The target is the Tetracyclin repressor-like C-terminal domain-containing protein, from bacteria.

Target sequence: MNGVAFESEILERLLEKDSRYPEKAYVFLLLSLQRVIGRLPKPRHVRGTELALGCRDLALELYGPMARTVLEHWGIRETSAFGDLVFNLLEVGVLSKSEEDARADFDAVFDFAEVFERAARRRHPA

Starting nanobody, numbered sequentially along its chain: QVKLQQSGGGLVQPGGSLRLSCAASESISNIIGRGWYRQAPGNQRELVATIILGAIIKYADSVKGRFTISRDNAKNTVYLQMNNLEPGDTAVYYCNLRAWDAEGDVYDYWGQGTQVTVSS

Predicted complex (target, then binder):
């Protein structure tokens, strides 16, 4: 995430309305979205479950065994937190809402302990 | 069909400031990125500043701290505020908008180019 920053006026509005999540959480979410879109055969609207799984994958790619620790440092302790970030971004006009967008799409998409504890042990003997 | 109309630019002394504007002819959905590139004679076009997914800002190292990209969505316009200009900033500046359409095809739109000259 080096060399990127969130636009300051938008960030100020986000932090004013919701103090749970820092700038880096929003940057991480949008980079996850960019990565998901970029991996599609053709770009399209990304569903909430797809974005949540994309966040999982990017966190593991960037932080490996420390992925859970980093996300929790940003206040992201479960997949519903990705929904909070998305809907905050929708409210300030960064993202465009689709009729199919539902906050519940981010509930219980995956379990942090199961996914990130397994990733921490991925250096299995061959 | 989308046209990017640039304005601003011109001749300025070292240390001076300029503001570039780039207005899109219509509102565009599904923007991947929009921003500014520049090309000096004999060089390849290089990134100056971009807004990714409408919120994440990236700058070239050579302009960081001196240039500021911003936008006005109501006017479909992106701006580049260039402060503390140096002779090395002399180039033609192009705005760019990258988006996808309903079929998922990716398009790049380019402005006509604006000359910026910083006289020594």
């Amino acid at each position: 995430m080096n060399g990127v920053a969130f636009e300051s006026e938008i960030l100020e509005r986000l932090l004013e309305k919701d103090s749970r999540y820092p700038e880096k959480a929003y940057v991480f979410l949008l980079l996850s979205l960019q990565r998901v879109i970029g991996r599609l055969p053709k770009p399209r609207h990304v569903r909430g479950t797809e974005l949540a799984l994309g966040c999982r994958d990017l966190a593991l790619e960037l932080y490996g065994p420390m992925a859970r620790t980093v996300l929790e440092h940003w206040g992201i302790r479960e997949t519903s937190a990705f929904g909070d970030l998305v809907f905050n971004l929708l409210e300030v006009g960064v993202l465009s809402k689709s009729e199919e967008d539902a906050r519940a799409d981010f509930d219980a998409v995956f379990d942090f302990a199961e996914v990130f504890e397994r990733a921490a042990r991925r250096r299995h003997p061959a | 069909q989308v046209k990017l109309q640039q304005s601003g630019g011109g001749l300025v002394q070292p240390g001076g400031s300029l503001r570039l504007s780039c207005a899109a002819s219509e509102s565009i959905s599904n923007i991947i990125g929009r921003g500014w590139y520049r090309q000096a004679p004999g060089n390849q076009r290089e990134l100056v500043a971009t807004i990714i997914l409408g919120a994440i800002i990236k700058y070239a190292d050579s302009v960081k701290g001196r240039f500021t990209i911003s936008r006005d969505n109501a006017k479909n316009t992106v701006y580049l505020q260039m402060n503390n200009l140096e002779p090395g900033d002399t180039a033609v500046y192009y705005c760019n908008l990258r988006a996808w359409d309903a079929e998922g095809d990716v398009y790049d739109y380019w402005g006509q180019g604006t000359q910026v000259t910083v006289s020594s």

All structures and binding outcomes here are computational predictions, and none has been measured.

## Variant 1: I56L + W100F

Would the binder be expected to bind better or worse after I56L + W100F?

Prediction: Better. In the binder's CDR2, I56 rests against target V4, L30 and L31. Leucine keeps these contacts and also reaches F6 and V27, perhaps because branching farther from the backbone suits this hydrophobic patch. In CDR3, the smaller ring of F100 lies against target P43 and R44, as tryptophan does. The gain cannot be assigned to either edit alone. Both carry forward into the parent, the best design so far.

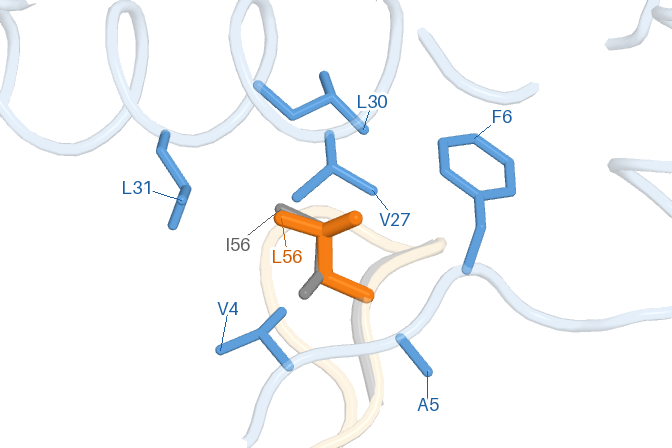
I56L is shown among target V4, F6, V27, L30 and L31, with the old side chain gray, the new one orange and target residues blue. Each close-up shows one of several predicted models, with close polar atoms joined by dashes; a bond that most other predictions lack is treated as absent in the text.

## Variant 2: I57L

Would I57L make the binder better?

Prediction: Probably, yes. With either side chain, this CDR2 residue touches target E7 and forms a backbone-to-backbone hydrogen bond with A5, in a strand of the target. The contacts are the same, so they do not explain the gain. L57 becomes part of the parent.

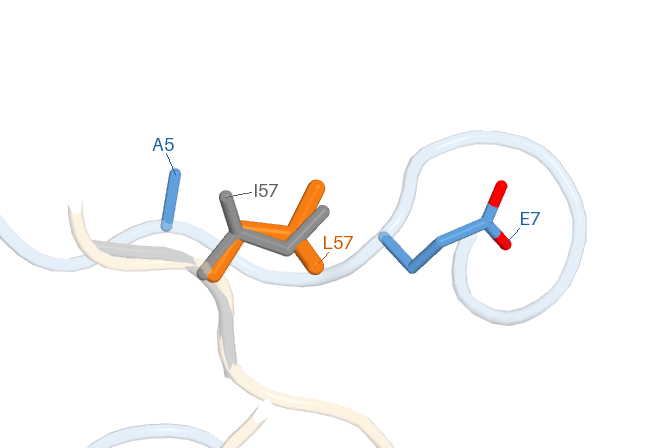
I57L is shown beside target A5 and E7.

## Variant 3: I52N

Is I52N predicted to be deleterious to binding?

Prediction: Yes, deleterious. I52 in CDR2 leans on Q34 in a target helix, whereas the polar asparagine only grazes it. Nearby, binder L57 gains contact with target A5 and F6, but binder L56 loses target F6 and binder K58 loses target V4. Isoleucine may therefore help seat the whole loop. The parent keeps I52.

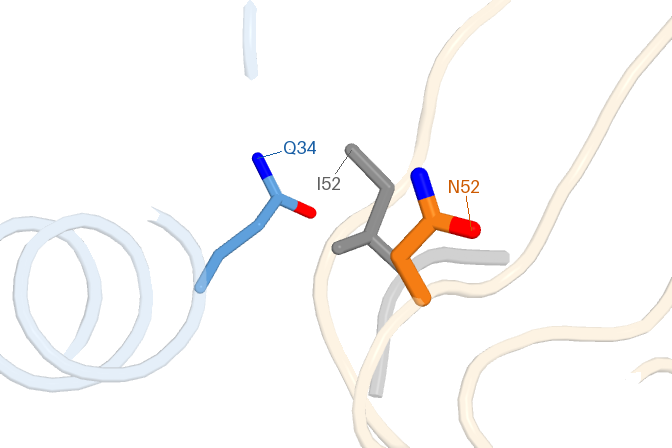
I52N is shown next to target Q34.

## Variant 4: F100L

Compare the F100L variant with the parent: which is expected to bind more tightly?

Prediction: The parent, by a wide margin. Its CDR3 residue F100 lies against target P43 and R44, while the leucine variant cannot be placed reliably on the target. Both tryptophan and phenylalanine make these contacts, suggesting that a flat aromatic face suits the proline ring and arginine side chain better than a branched one does. F100 stays.

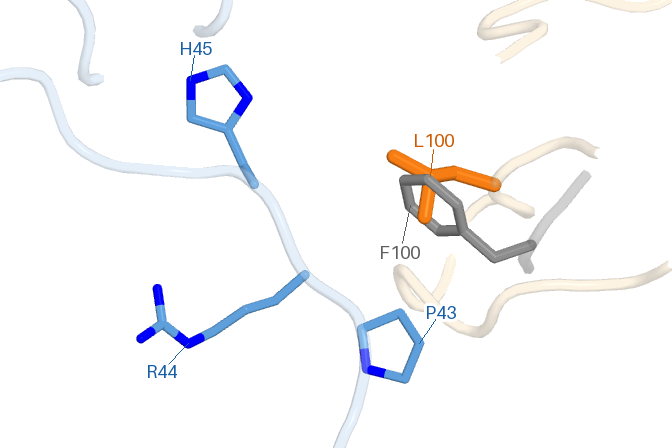
F100L is shown with target P43, R44 and H45.

## Variant 5: I52N + E103D

Would predicted binding be better or worse after I52N + E103D?

Prediction: Much worse, apparently. Here binder N52 forms a hydrogen bond to target Q34 in place of isoleucine's packing, and binder L56 again loses target F6. In CDR3, both E103 and the shorter D103 merely brush target K42. The drop is larger than with I52N alone, though the contacts do not show why. A new hydrogen bond need not mean a better design, and neither edit is kept.

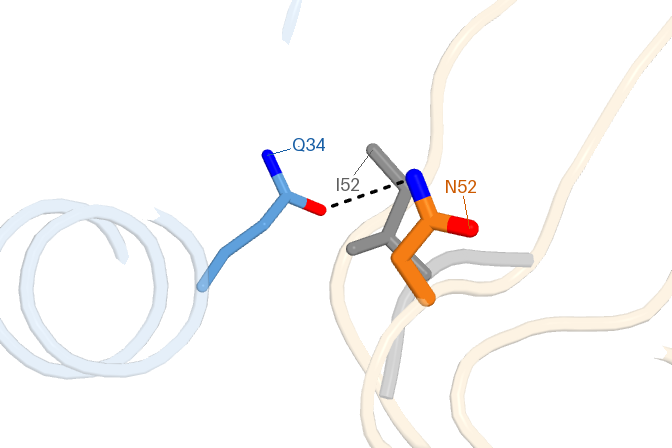
The I52N edit is shown with target Q34.

## Variant 6: I52V + A55V

Would I52V + A55V improve the binder?

Prediction: Probably not; it looks far worse. In the parent's CDR2, I52 meets target Q34, while A55 nestles against target F6 and V94 and shares a backbone hydrogen bond with E7. The variant has no dependable modelled arrangement. Valine shortens position 52 and enlarges position 55, so lost packing and crowding are both plausible. The parent is unchanged.

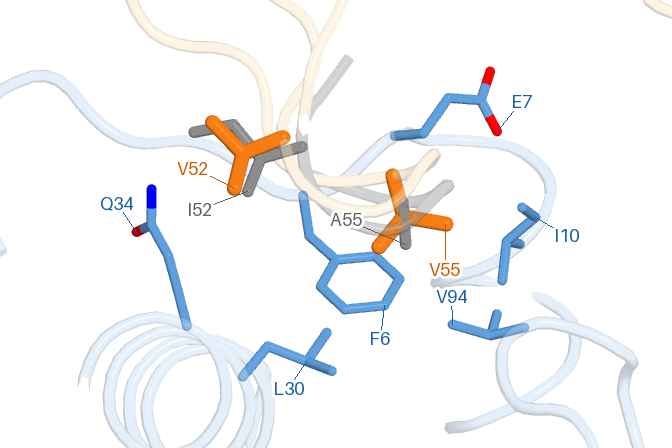
I52V + A55V is shown amid target F6, E7, Q34 and V94.

## Variant 7: A55G + F100V

Is A55G + F100V expected to harm binding?

Prediction: Yes, severely. Glycine removes the methyl group that binder A55 sets against target F6 and V94, and makes the backbone more flexible. Valine removes the ring that binder F100 offers target P43 and R44. Either loss could matter, but the variant's position on the target is too uncertain to tell. Both edits are dropped.

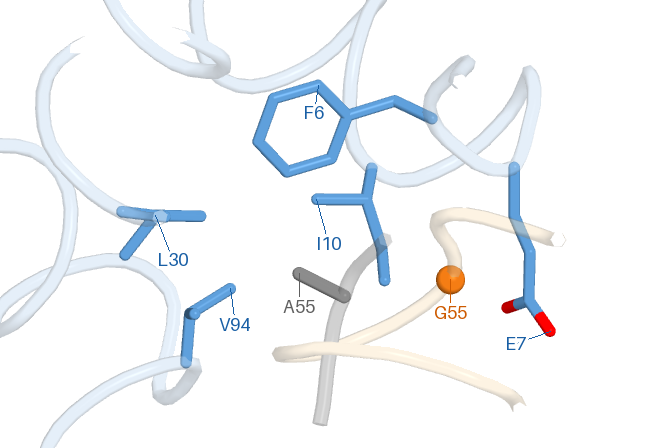
A55G is shown near target F6, E7 and V94.

## Variant 8: F100L + G104R

Which is predicted to hold the target more tightly, the F100L + G104R variant or the parent?

Prediction: The parent, by far. In CDR3, L100 retains target P43 but loses the contact that phenylalanine makes with R44. Binder G104 hardly reaches target K42 and P43, whereas R104 lies against target R44, bringing like charges together. F100L is already very costly alone, so the arginine's own effect is unclear, beyond failing to rescue it. Neither edit carries forward.

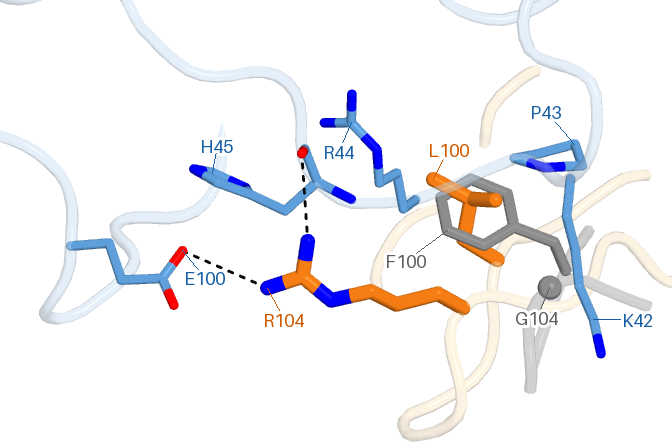
F100L + G104R is shown with target K42, P43 and R44.

## Variant 9: G54L + L56P

Should we expect better or worse binding after G54L + L56P?

Prediction: Far worse. In the parent's CDR2, G54 skims target I10, and L56 fills the patch formed by target V4, F6, V27, L30 and L31. No trustworthy placement emerges for the variant. Leucine may be too bulky at 54, while proline at 56 has less reach and could distort the backbone between hydrogen-bonded neighbours. The parent stands.

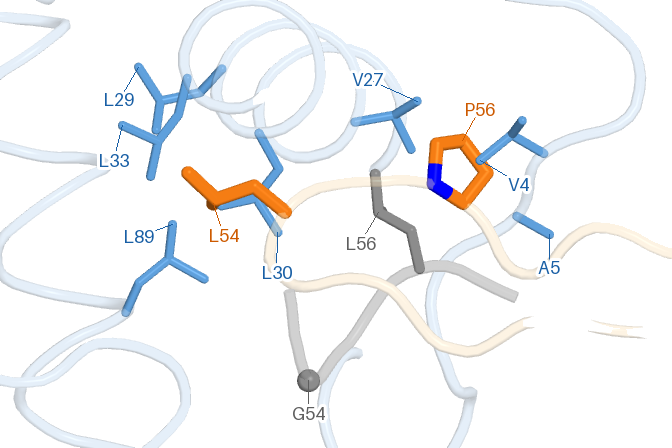
G54L + L56P is laid onto the parent's pose, near target V4, A5, V27, L30 and L33.

## Variant 10: L53I + A55S

Would L53I + A55S make for a better binder?

Prediction: Probably not; it looks much worse. The parent's CDR2 sets L53 against target helix residues L33 and Q34, and A55 against target F6 and V94. The variant's contacts cannot be assigned with confidence. Although both edits seem conservative, isoleucine moves a branch toward the backbone and serine brings a hydroxyl to a nonpolar surface, and either might spoil a close fit. Neither is adopted.

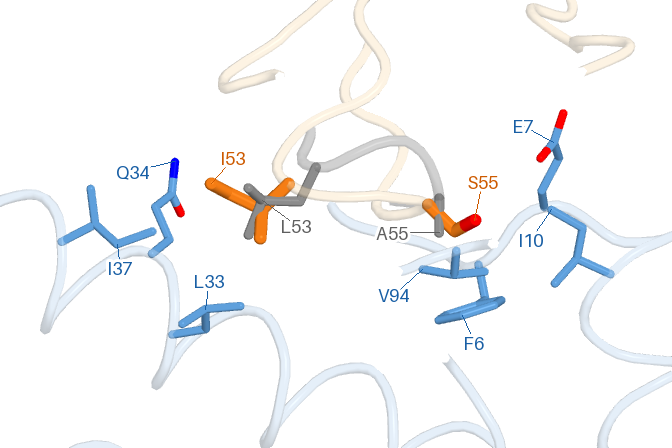
L53I + A55S is shown with target F6, E7, L33, Q34 and V94.

## Variant 11: L56D + G104W

Is L56D + G104W deleterious to modelled binding?

Prediction: Yes, strongly. Aspartate puts a charge where binder L56 meets the target's hydrophobic patch, and burying an unpaired charge is generally costly. Tryptophan adds great bulk where binder G104 only brushes target K42 and P43. With no reliable structure for this complex, both remain possible causes. The parent keeps L56 and G104.

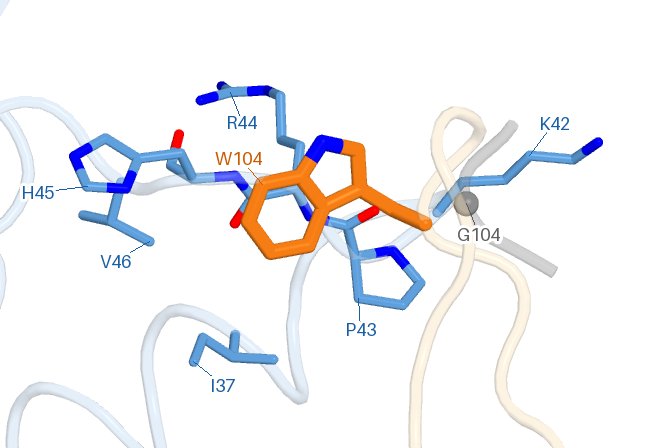
G104W is superimposed on the parent's pose, beside target I37, K42, P43 and R44.

## Variant 12: K58E + V106R

Compare the K58E + V106R variant with the parent: which has the tighter predicted binding?

Prediction: The variant. In CDR3, V106 touches target P43. Arginine preserves that contact and adds hydrogen bonds to the backbone of target I37 and L40, near the end of a helix, where carbonyl oxygens are often free to accept them. In CDR2, position 58 reverses its charge but still rests on target V4. The new bonds are a plausible source of the gain, although the edits are not tested separately. Both join the parent.

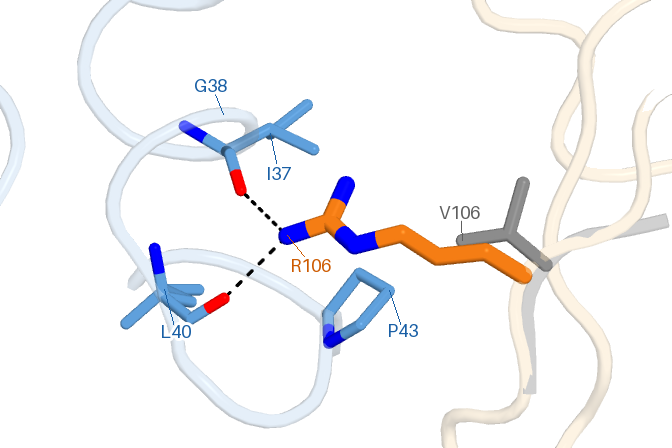
V106R is shown with target I37, G38, L40 and P43.

## Variant 13: I52A + E58D

Would the binder be predicted to bind better or worse after I52A + E58D?

Prediction: Much worse. Both edits shorten CDR2 side chains. A52 scarcely reaches target Q34, against which isoleucine packs, and D58 gives up glutamate's contact with target V4 for a glancing touch on G3. Since the charge is unchanged, lost reach at one or both positions is the likely explanation. The parent retains I52 and E58.

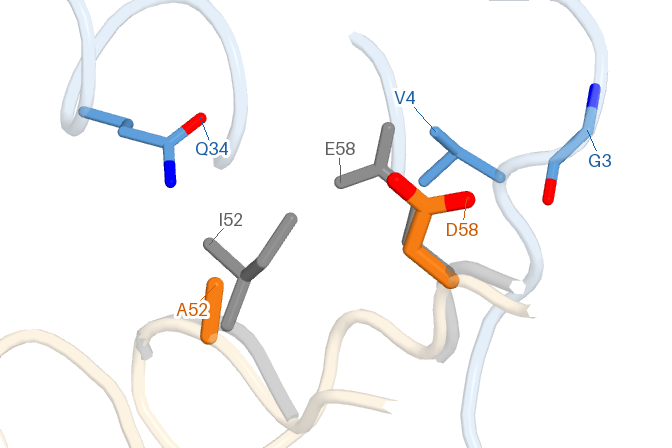
I52A + E58D is shown beside target G3, V4 and Q34.

## Variant 14: G54M + E58N

Would G54M + E58N make the binder better?

Prediction: Probably not; it looks far worse. Binder M54, like glycine, makes only marginal contact with target I10, and binder N58 rests on target V4 as glutamate does. These contacts do not account for the loss. Position 54 may need glycine's backbone freedom, which would also fit variant 9, but neither variant isolates it. Both edits are discarded.

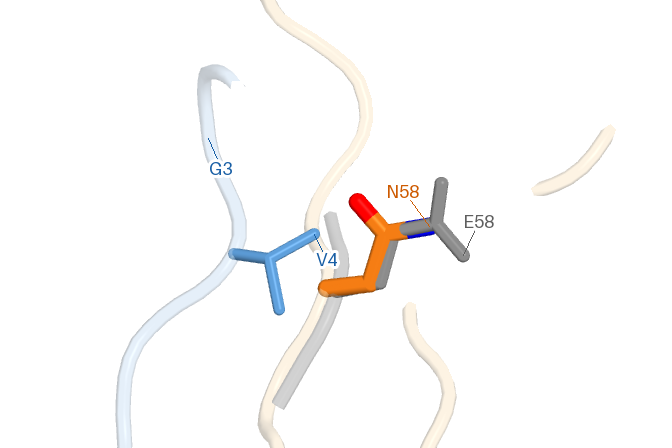
E58N is shown near target G3 and V4.

## Variant 15: L57A + G104N

Is L57A + G104N expected to be deleterious to binding?

Prediction: Yes, very much so. Binder L57 touches target E7 and pairs its backbone with A5, while binder G104 sits at the fringe of target K42 and P43. How the variant would dock is uncertain. Alanine could keep the backbone bond but offers less packing surface, and asparagine might restrict the CDR3 loop. The parent stays as it is.

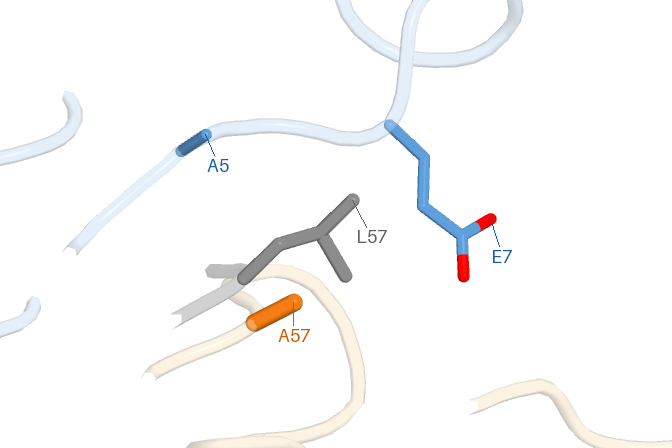
L57A is shown alongside target A5 and E7.

## Variant 16: A55H

Between the A55H variant and the parent, which is computed to bind more tightly?

Prediction: The parent, by a large margin. Histidine keeps alanine's contacts with target F6 and V94 and its backbone bond with E7, and also reaches I10. Binder R71 even gains a salt bridge to target E7. In CDR3, however, F100 loses target R44, and R106 loses both its bond to target I37 and its contact with P43. Extra bulk in CDR2 may shift the binder at the other loop's expense, so local gains can mislead. A55 stays.

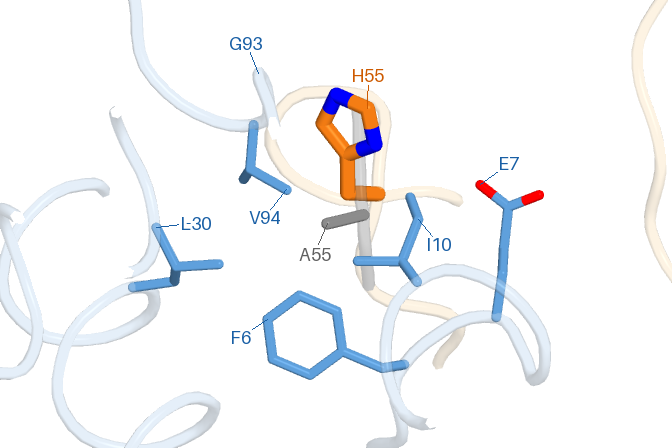
A55H is shown among target F6, E7, I10 and V94.

## Variant 17: R106L

Would modelled binding be better or worse after R106L?

Prediction: Far worse, apparently. Binder R106 touches target P43 and donates hydrogen bonds to the backbone of I37 and L40, which a leucine side chain cannot do. The variant finds no convincing placement. Those bonds probably matter, but earlier parents manage with valine here, so leucine's shape may also fit poorly. R106 is retained.

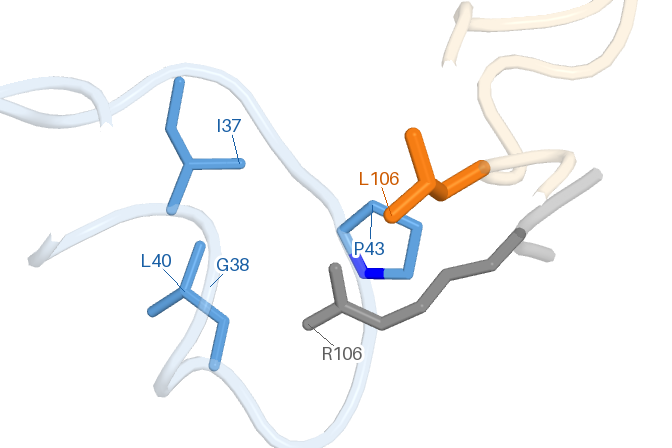
R106L is shown with target I37, G38, L40 and P43.

## What the target wants

The best design overall is variant 12, carrying I56L + L57's edit I57L + K58E + W100F + V106R. It is predicted to bind far better than the starting nanobody, and its interface is modelled with confidence.

Final sequence: QVKLQQSGGGLVQPGGSLRLSCAASESISNIIGRGWYRQAPGNQRELVATIILGALLEYADSVKGRFTISRDNAKNTVYLQMNNLEPGDTAVYYCNLRAFDAEGDRYDYWGQGTQVTVSS

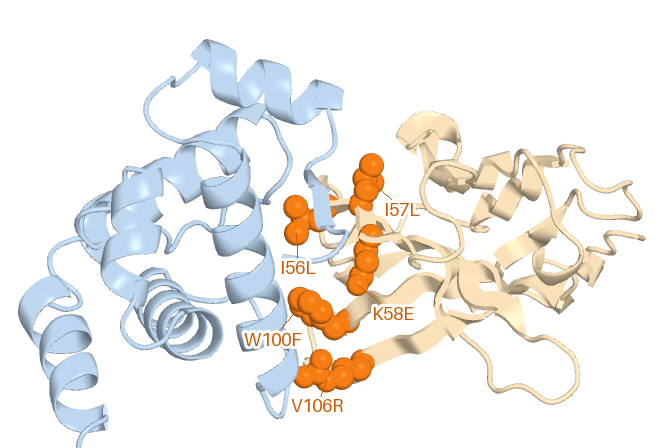
The whole final complex is shown with the target pale blue, the binder pale orange and the side chains that differ from the start as orange spheres.

The predictions favor a closely fitting, largely hydrophobic CDR2. The backbones of binder A55 and L57 pair with target E7 and A5, while binder L56 fills the nonpolar patch between the target's strand and helix. Alanine suits position 55, and leucine does better than isoleucine at 57. Binder I52 and L53 cover the helix around target Q34, and binder E58 reaches target V4. From CDR1, I32 adds contact with target I37.

In CDR3, the predictions favor an aromatic ring at 100, against target I37, P43 and R44, and arginine at 106 to hydrogen-bond with the target backbone. Binder D105 forms a salt bridge with target K42, though no variant tests its importance.

The clearest changes to avoid, from single edits, are asparagine at 52, bulky histidine at 55 and leucine at 100 or 106. Paired edits also caution, less directly, against replacing the glycines at 54 and 104, shortening 52, 57 or 58, and putting proline or a negative charge at 56. Above all, the predictions favor keeping CDR2 and CDR3 seated on the target together.